# Review of nanobody variants against an ArsR family regulator

The target is a bacterial DNA-binding transcriptional regulator of the ArsR family. Its site is mostly helical, combining residues near the N-terminus with a later helix that presents hydrophobic side chains among polar and charged ones.

Target sequence: MTDPLSAAAEPNRRRLLQLLASGPQSVTELAGQFPVTRSAISQHLLVLAEAGLVAAEKSGRQRFYRVVPDGLRRLQAEIDRFWTAELDLLVADADELHRAGAHPPPGDPDSHDPDSHDPHSQE

Starting nanobody (VHH) sequence: QLQLVESGGGLVQAGGSMRLSCAASGTIFLNAMGWHRQAPGKQRELVAKILLDLTDYDDSVKGRFTISRDNTKNTVYLQMNSLKVEDTAVYYCAALYLGDDTRPYWGQGTQVTVSS

Co-folded model of the target and the binder:
Amino acid sequence: MTDPLSAAAEPNRRRLLQLLASGPQSVTELAGQFPVTRSAISQHLLVLAEAGLVAAEKSGRQRFYRVVPDGLRRLQAEIDRFWTAELDLLVADADELHRAGAHPPPGDPDSHDPDSHDPHSQE
Amino acid sequence: QLQLVESGGGLVQAGGSMRLSCAASGTIFLNAMGWHRQAPGKQRELVAKILLDLTDYDDSVKGRFTISRDNTKNTVYLQMNSLKVEDTAVYYCAALYLGDDTRPYWGQGTQVTVSS
């Protein structure tokens, strides 16, 4: 199965997800909002569908796409680790449990502004 | 080069309400957005997140805080109701830019102080 994060990382596919968040749309309606061919948009939609982020349904002679809620939830879960992993790394450094830690307590690391560009140390 | 600017913080009494805003210099609708906070002496923690129309919250703020976004203003909001002293923290807006390299971009933070 195509990885949801990889499928959503491409700019046109993100924009397709953005457009479909407001409701189902036909391939014709979606393609009219891009400076590329209808065939190119159809291929992007297939990649999103293979990743489980959208689903197609026919209504008459038209094919409509919609966001799949479970797929969006899986995408959010993939993204969550980037929030959590970065925070975990900051905690590990602050614990000074490693002899090679970047900010030993005698160096007054918080006044140093570790992540000195982060106003957090601005307290 | 996405820039995020928080505003709306300040002093509020417990039980009160406050709305934080995060204005972005670029399109936020394509990104996962979140609010984090850091209380004195504590670790920065995720408070609320939004991806497209999907929202989720830390258990400590569910039912009291609401994240939302205005795509026409490239702005994300955090509505905070029923504030408690333990909500006192610097609140940071963050974005995960889903492009060549997925990583968070942070604002400078806005102070929220809840007095008893």

Numbering is sequential along each chain and follows no antibody scheme. At the start, the binder's CDR1 lies against target Arg14 and Gln18, its CDR2 mainly covers target Leu72 to Asp80, and its CDR3 reaches target Phe82 and Trp83.

All structures and outcomes here are computed predictions, and none has been checked by experiment. Each candidate is made from, and ranked against, the parent sequence, meaning the best design up to that point. Changes always refer to the binder.

1. K49N, in CDR2, ranks far worse than the parent sequence. Binder Lys49 lies against target Gln76 and forms a salt bridge with target Asp80, whereas the asparagine variant cannot be placed with confidence. Asparagine is shorter and neutral, so the loss of both reach and charge is the likely cause.

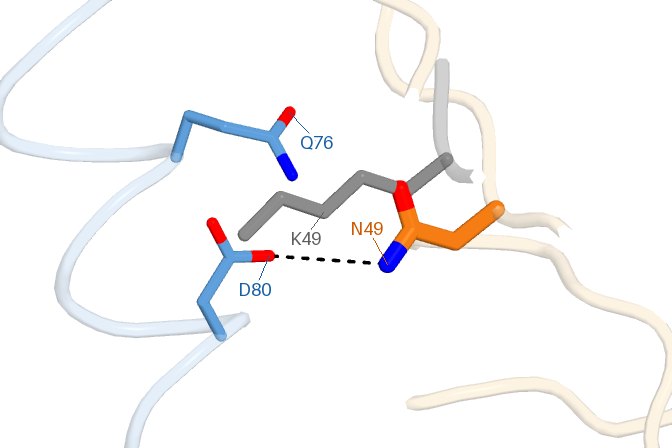
K49N beside target Gln76 and Asp80, with the old side chain gray, the new one orange and target residues blue. In every panel, a dashed line is a polar contact in that particular model; the text follows the consensus of the predictions, so the two can differ.

2. Y97W, in CDR3, is predicted to weaken binding greatly. Binder Tyr97 has no consistent target contact at this stage, and the variant has no reliable pose, so contacts do not explain the result. The larger indole may disturb the loop's shape.

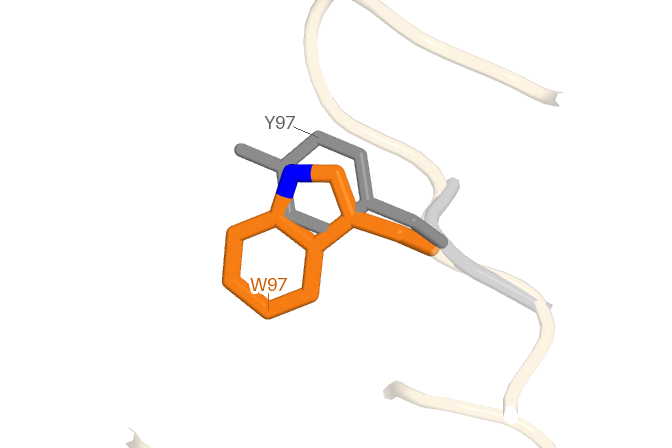
Y97W, with no target residue close enough to draw.

3. With L30T+L54W+A95L, which touches all three CDRs, the candidate comes out far behind in the prediction. In the parent sequence, binder Leu30 meets target Arg14, binder Leu54 rests on target Leu72, Arg73 and Gln76, and binder Ala95 grazes target Trp83. No dependable complex emerges. Lost packing or added bulk could be responsible, but the changes cannot be separated.

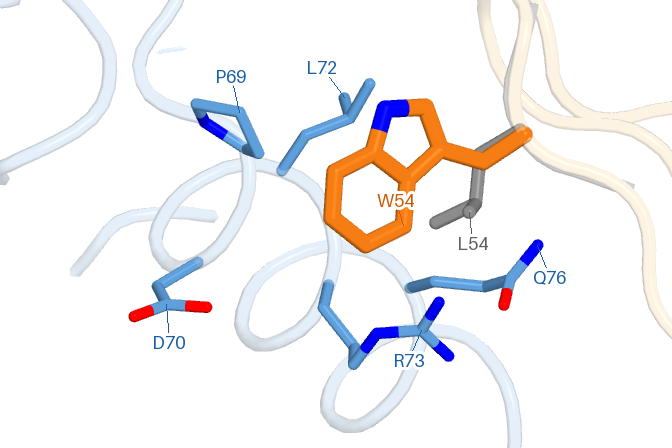
L54W near target Leu72, Arg73 and Gln76.

4. The modelled interaction gets weaker with L51S, in CDR2. Binder Leu51 sits in a largely hydrophobic patch made by target Leu72, Leu75, Gln76 and Ile79. The variant's placement is uncertain, and a small, polar serine probably leaves that surface poorly covered.

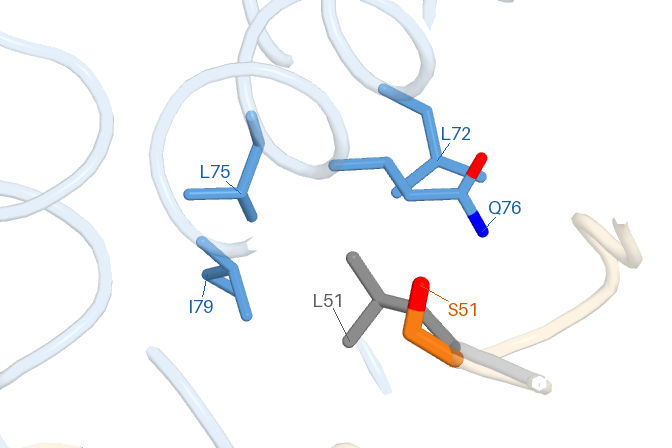
L51S among target Leu72, Leu75, Gln76 and Ile79.

5. L51T ranks worse as well. Binder Thr51 touches target Gln76 and Ile79 and makes a backbone hydrogen bond to that glutamine, but lacks leucine's contacts with target Leu72 and Leu75. The binder shifts, and its Leu52 leaves target Leu17. Together with serine, this suggests that the patch favors a longer, nonpolar side chain.

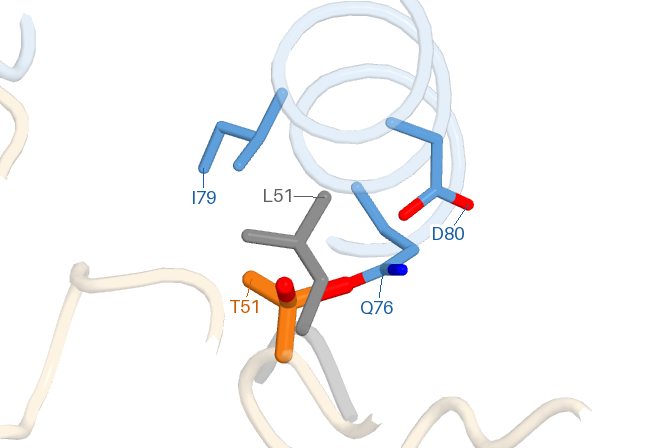
L51T with target Gln76, Ile79 and Asp80.

6. F29L+L54Q+L96N, one change in each CDR, is expected to reduce affinity sharply. Binder Phe29 normally touches target Gln18, binder Leu54 lies by target Leu72, and binder Leu96 covers target Ile79, Phe82 and Trp83. The candidate has no trustworthy pose. Replacing packed leucines with polar amides is a plausible cause, though no change is isolated here.

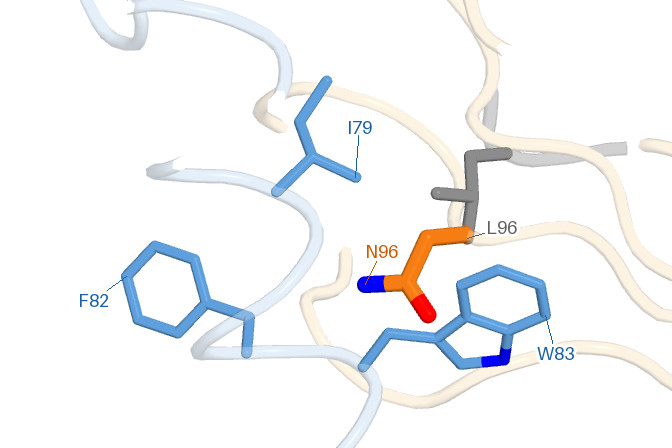
L96N facing target Ile79, Phe82 and Trp83.

7. M33V, in CDR1, ranks better and is carried forward. Both methionine and valine only graze target Trp83, so the effect appears indirect, perhaps through the way the shorter, branched valine seats the loop. As the pose shifts, binder Leu46 gains contact with target Trp83 and binder Tyr97 with target Arg14. Binder Ala32 and Leu98 give up packing against target Ile79, and Leu98 also against target Arg14.

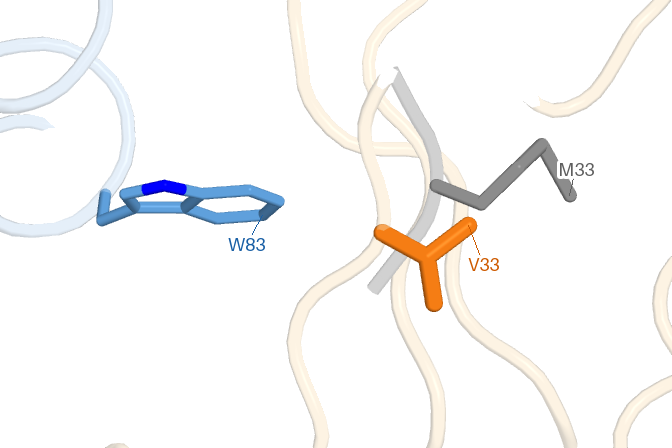
M33V and target Trp83.

8. G34Q+L52D+G99A, spread over the three CDRs, falls far behind the new parent sequence in the prediction. The glycines hardly reach the target, but binder Leu52 nestles against target Leu17, Gln18 and Leu72. No convincing arrangement is found for the variant. Aspartate would put a charge against nonpolar surface, although replacing either glycine could also strain the backbone.

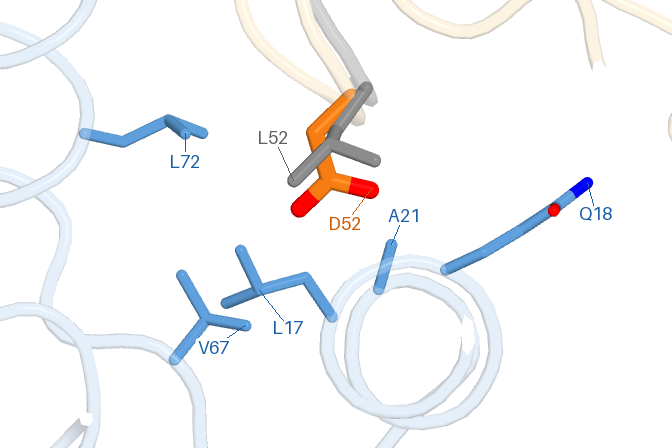
L52D with target Leu17, Gln18, Ala21, Val67 and Leu72.

9. D53N+L96Y+R103T, in CDR2 and CDR3, makes the modelled interaction much weaker. Binder Asp53 is peripheral, binder Leu96 lies against target Ile79, Phe82 and Trp83, and binder Arg103 forms a salt bridge with target Glu86. Threonine cannot preserve that charge pair, and tyrosine may crowd the aromatic patch. Without a reliable new pose, either explanation remains possible.

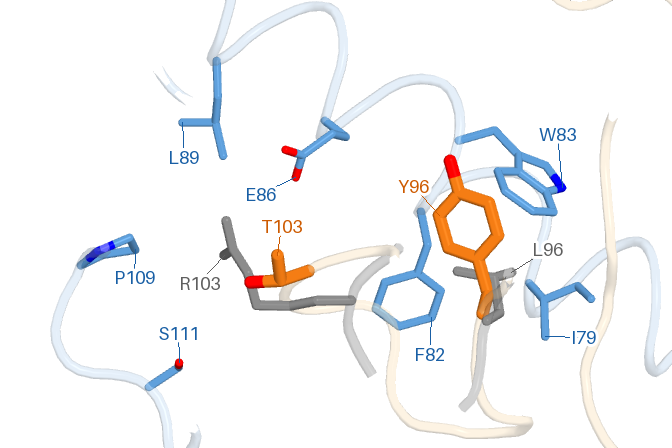
L96Y+R103T near target Ile79, Phe82, Trp83 and Glu86.

10. V33I+A95I+R103W, in CDR1 and CDR3, ranks far worse. Binder Val33 and Ala95 only skim target Trp83, while binder Arg103 pairs with target Glu86. The variant's position is unresolved. It removes the positive charge and enlarges two small side chains, and any of these changes might account for the loss.

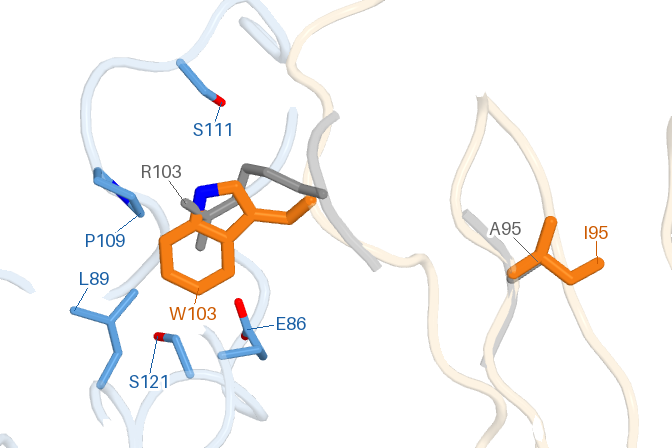
A95I+R103W with target residues including Glu86 and Leu89.

11. F29L, in CDR1, is predicted to strengthen binding and joins M33V in the parent sequence. Binder Phe29 touches target Arg15 and Gln18, whereas Leu29 keeps only the arginine contact in a shifted pose. The contacts alone do not explain the gain, though a smaller side chain may let the loop settle more easily. The result points toward the other changes as the trouble in candidate 6, albeit in a different background.

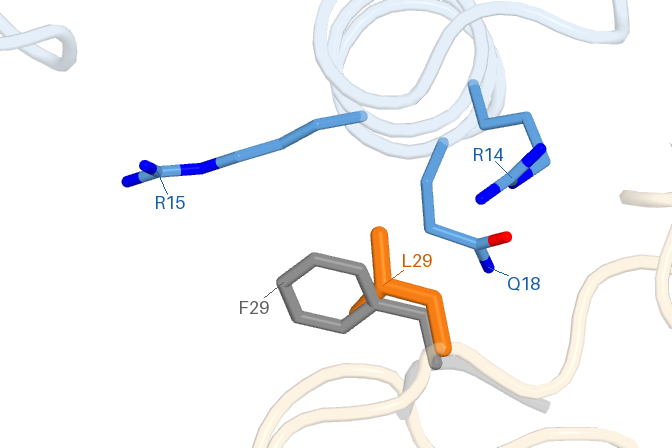
F29L beside target Arg14, Arg15 and Gln18.

12. For G34L+L54F+L96W, with a change in each CDR, expected affinity drops steeply. Binder Gly34 is at the fringe of target Trp83, and binder Leu54 and Leu96 already fit against the target helix, around Leu72 and Phe82 respectively. Every replacement is larger and no confident placement results, which suggests crowding without showing where.

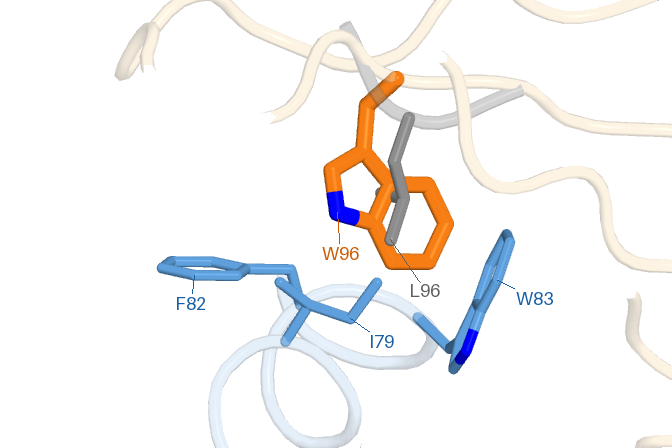
L96W against target Ile79, Phe82 and Trp83.

13. P104I, in CDR3, comes out far behind in the prediction. Binder Pro104 touches target Glu86, and isoleucine adds target Phe82 and Trp83. However, the binder moves: its Leu29 leaves target Arg15, and its Asn71 and Tyr97 lose hydrogen bonds to target Gln18 and Arg14, respectively. Those losses on the N-terminal side seem to outweigh the added packing.

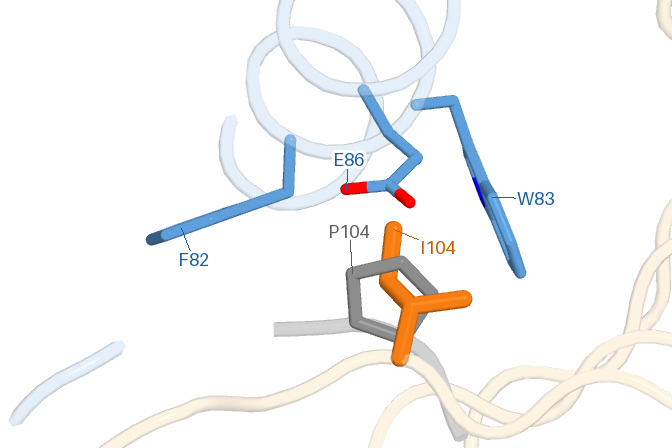
P104I with target Phe82, Trp83 and Glu86.

14. A32F, in CDR1, ranks far worse. Binder Ala32 makes only glancing contact with target Ile79 and Trp83, while phenylalanine presses against target Arg14 and Ile79 in an altered pose. The ring may act as a wedge, gaining contact at the expense of the overall fit.

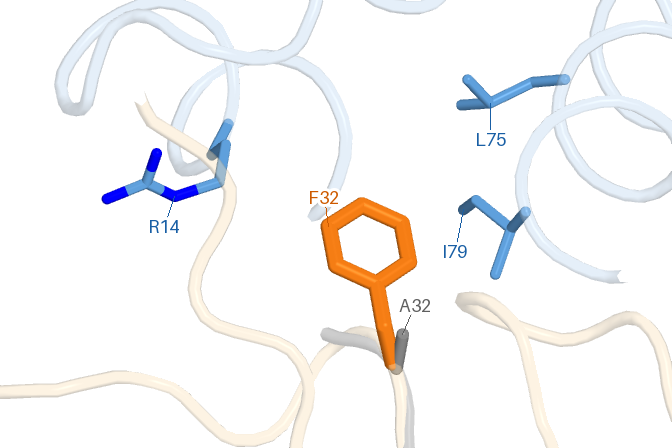
A32F near target Arg14, Leu75 and Ile79.

15. A32V is also predicted to weaken binding substantially. Alanine's light touch on target Ile79 and Trp83 gives way to a complex too uncertain to interpret. Since even valine fares poorly, binder position 32 appears to need a very small side chain.

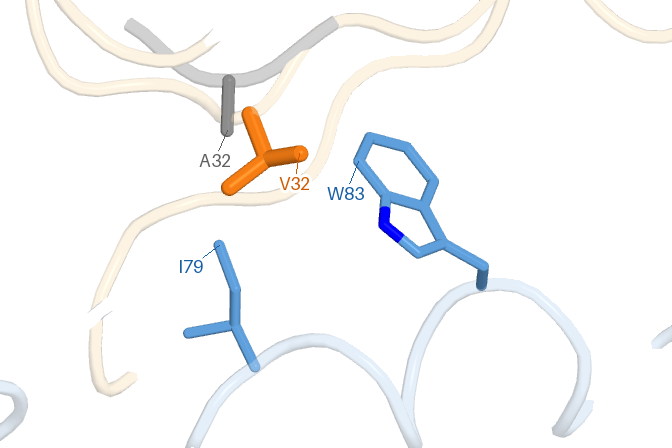
A32V beside target Ile79 and Trp83.

16. With Y97F, in CDR3, the modelled interaction gets weaker. Binder Tyr97 now both lies against target Arg14 and hydrogen-bonds to it, but phenylalanine holds no lasting target contact. The two differ only by a hydroxyl, so that polar tip probably helps secure the ring in this pose.

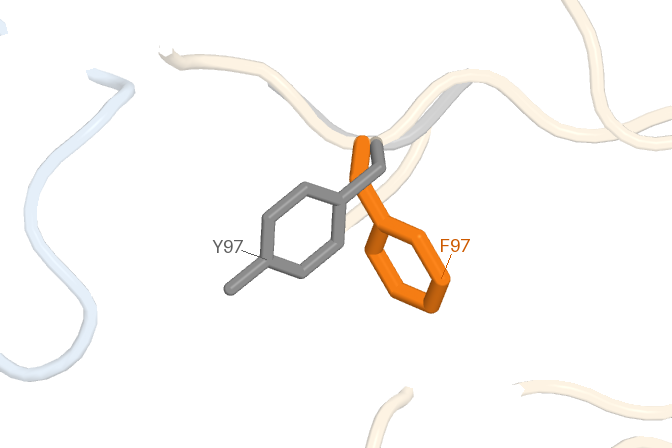
Y97F, with no target residue within drawing distance.

17. G34S+D53E+L96V, across the three CDRs, is expected to reduce affinity greatly. The changed residues keep their partners, with binder Val96 still on target Ile79, Phe82 and Trp83. Elsewhere, binder Arg44 gains target Leu90, but binder Leu46 and Leu98 lose target Trp83 and Leu5, respectively, and binder Tyr97 loses its hydrogen bond to target Arg14. Conservative changes can apparently disturb distant contacts, though which one does so here is unknown.

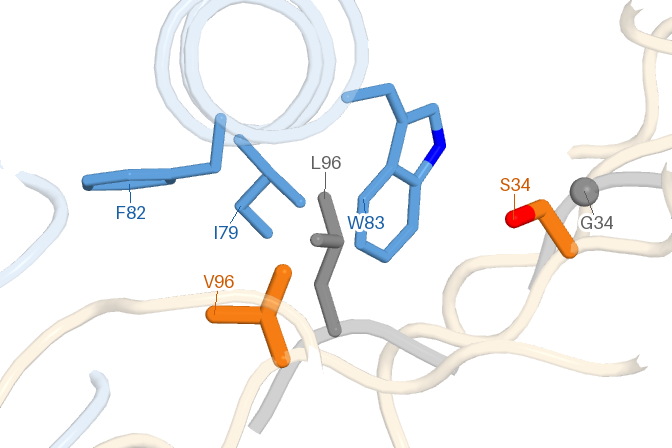
G34S+L96V with target Ile79, Phe82 and Trp83.

18. G99V, in CDR3, ranks far worse. Either residue just brushes target Ala9, but the pose changes. Despite some new packing, binder Leu96 leaves target Ile79, binder Leu29 leaves target Arg15, and binder Asn71 loses its hydrogen bond to target Gln18. Glycine may permit a loop conformation that branched valine resists.

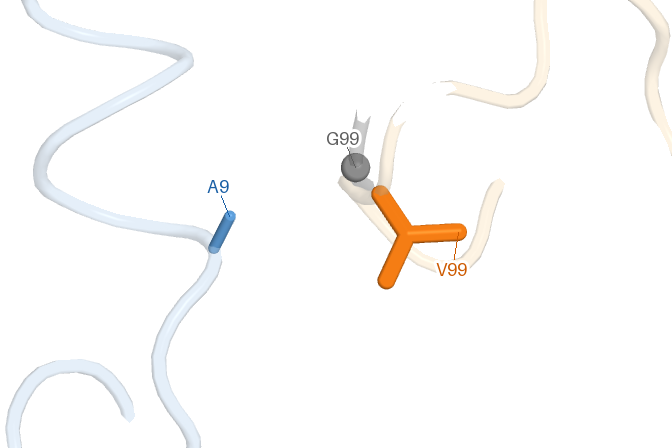
G99V and target Ala9.

19. L29P+Y97K+P104I, in CDR1 and CDR3, comes out ahead in the prediction and is kept. In the shifted pose, binder Pro29 meets target Arg14 and Gln18 instead of Arg15, and binder Ile104 meets target Trp83 instead of Glu86. Binder Lys97 lies against target Arg14, lacking tyrosine's hydrogen bond and bringing like charges close. Binder Asn31 gains a hydrogen bond to that arginine's backbone, while binder Asn74 gains one to target Gln18 as binder Asn71 loses one. No single change can be credited, and the contrast with P104I alone suggests that context matters.

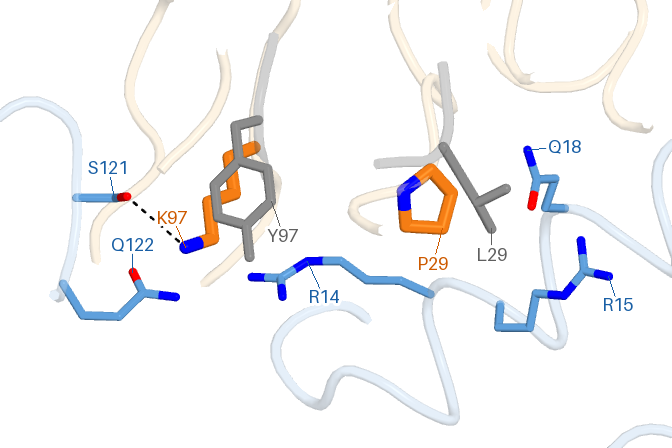
L29P+Y97K near target Arg14, Arg15 and Gln18.

Candidate 19 is the best design overall. It carries F29P+M33V+Y97K+P104I relative to the start, ranks far better than the start, and has a confidently predicted interface.

Final sequence: QLQLVESGGGLVQAGGSMRLSCAASGTIPLNAVGWHRQAPGKQRELVAKILLDLTDYDDSVKGRFTISRDNTKNTVYLQMNSLKVEDTAVYYCAALKLGDDTRIYWGQGTQVTVSS

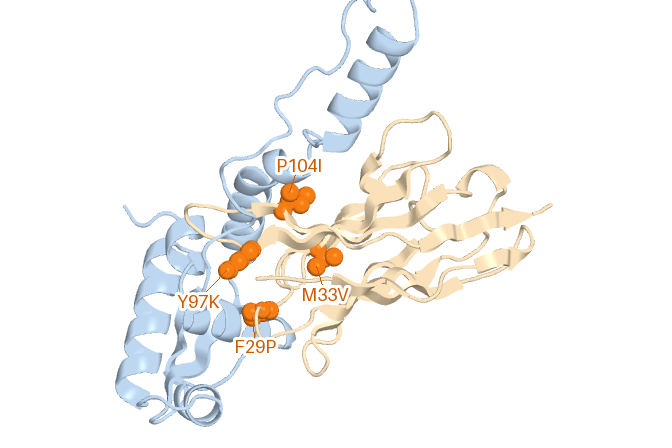
The final complex, with the target pale blue, the binder pale orange and side chains that differ from the start as orange spheres.

The predictions favor a binder that covers the target helix from Leu72 to Trp83 with medium-sized aliphatic side chains. Binder Leu51 and Leu54 serve its Leu72 end, binder Leu52 spans across to target Leu17 and Ala21, and binder Leu96 covers target Ile79, Phe82 and Trp83. Among these leucines, only position 51 is tested by single changes. Binder His36, Leu46, Ala94 and Ile104 also surround target Trp83, and binder Lys49 supplies a long, positive side chain for target Asp80.

On the target's N-terminal side, the predictions favor packing combined with hydrogen bonds around Arg14 and Gln18, provided by binder Pro29, Asn31, Asn71, Asn74, Lys97 and Leu98. Binder Ala32, Val33 and Gly99 are preferred despite making little direct contact. Binder Pro29, Lys97 and Ile104 are supported only as a set.

The changes to avoid in the binder, by these predictions, are losing the charge at 49, small polar residues at 51, added bulk at 32 or 99, and tryptophan or phenylalanine at 97. Extra local contact can accompany a much worse ranking, so each change is best judged by how the whole binder sits on both parts of the site.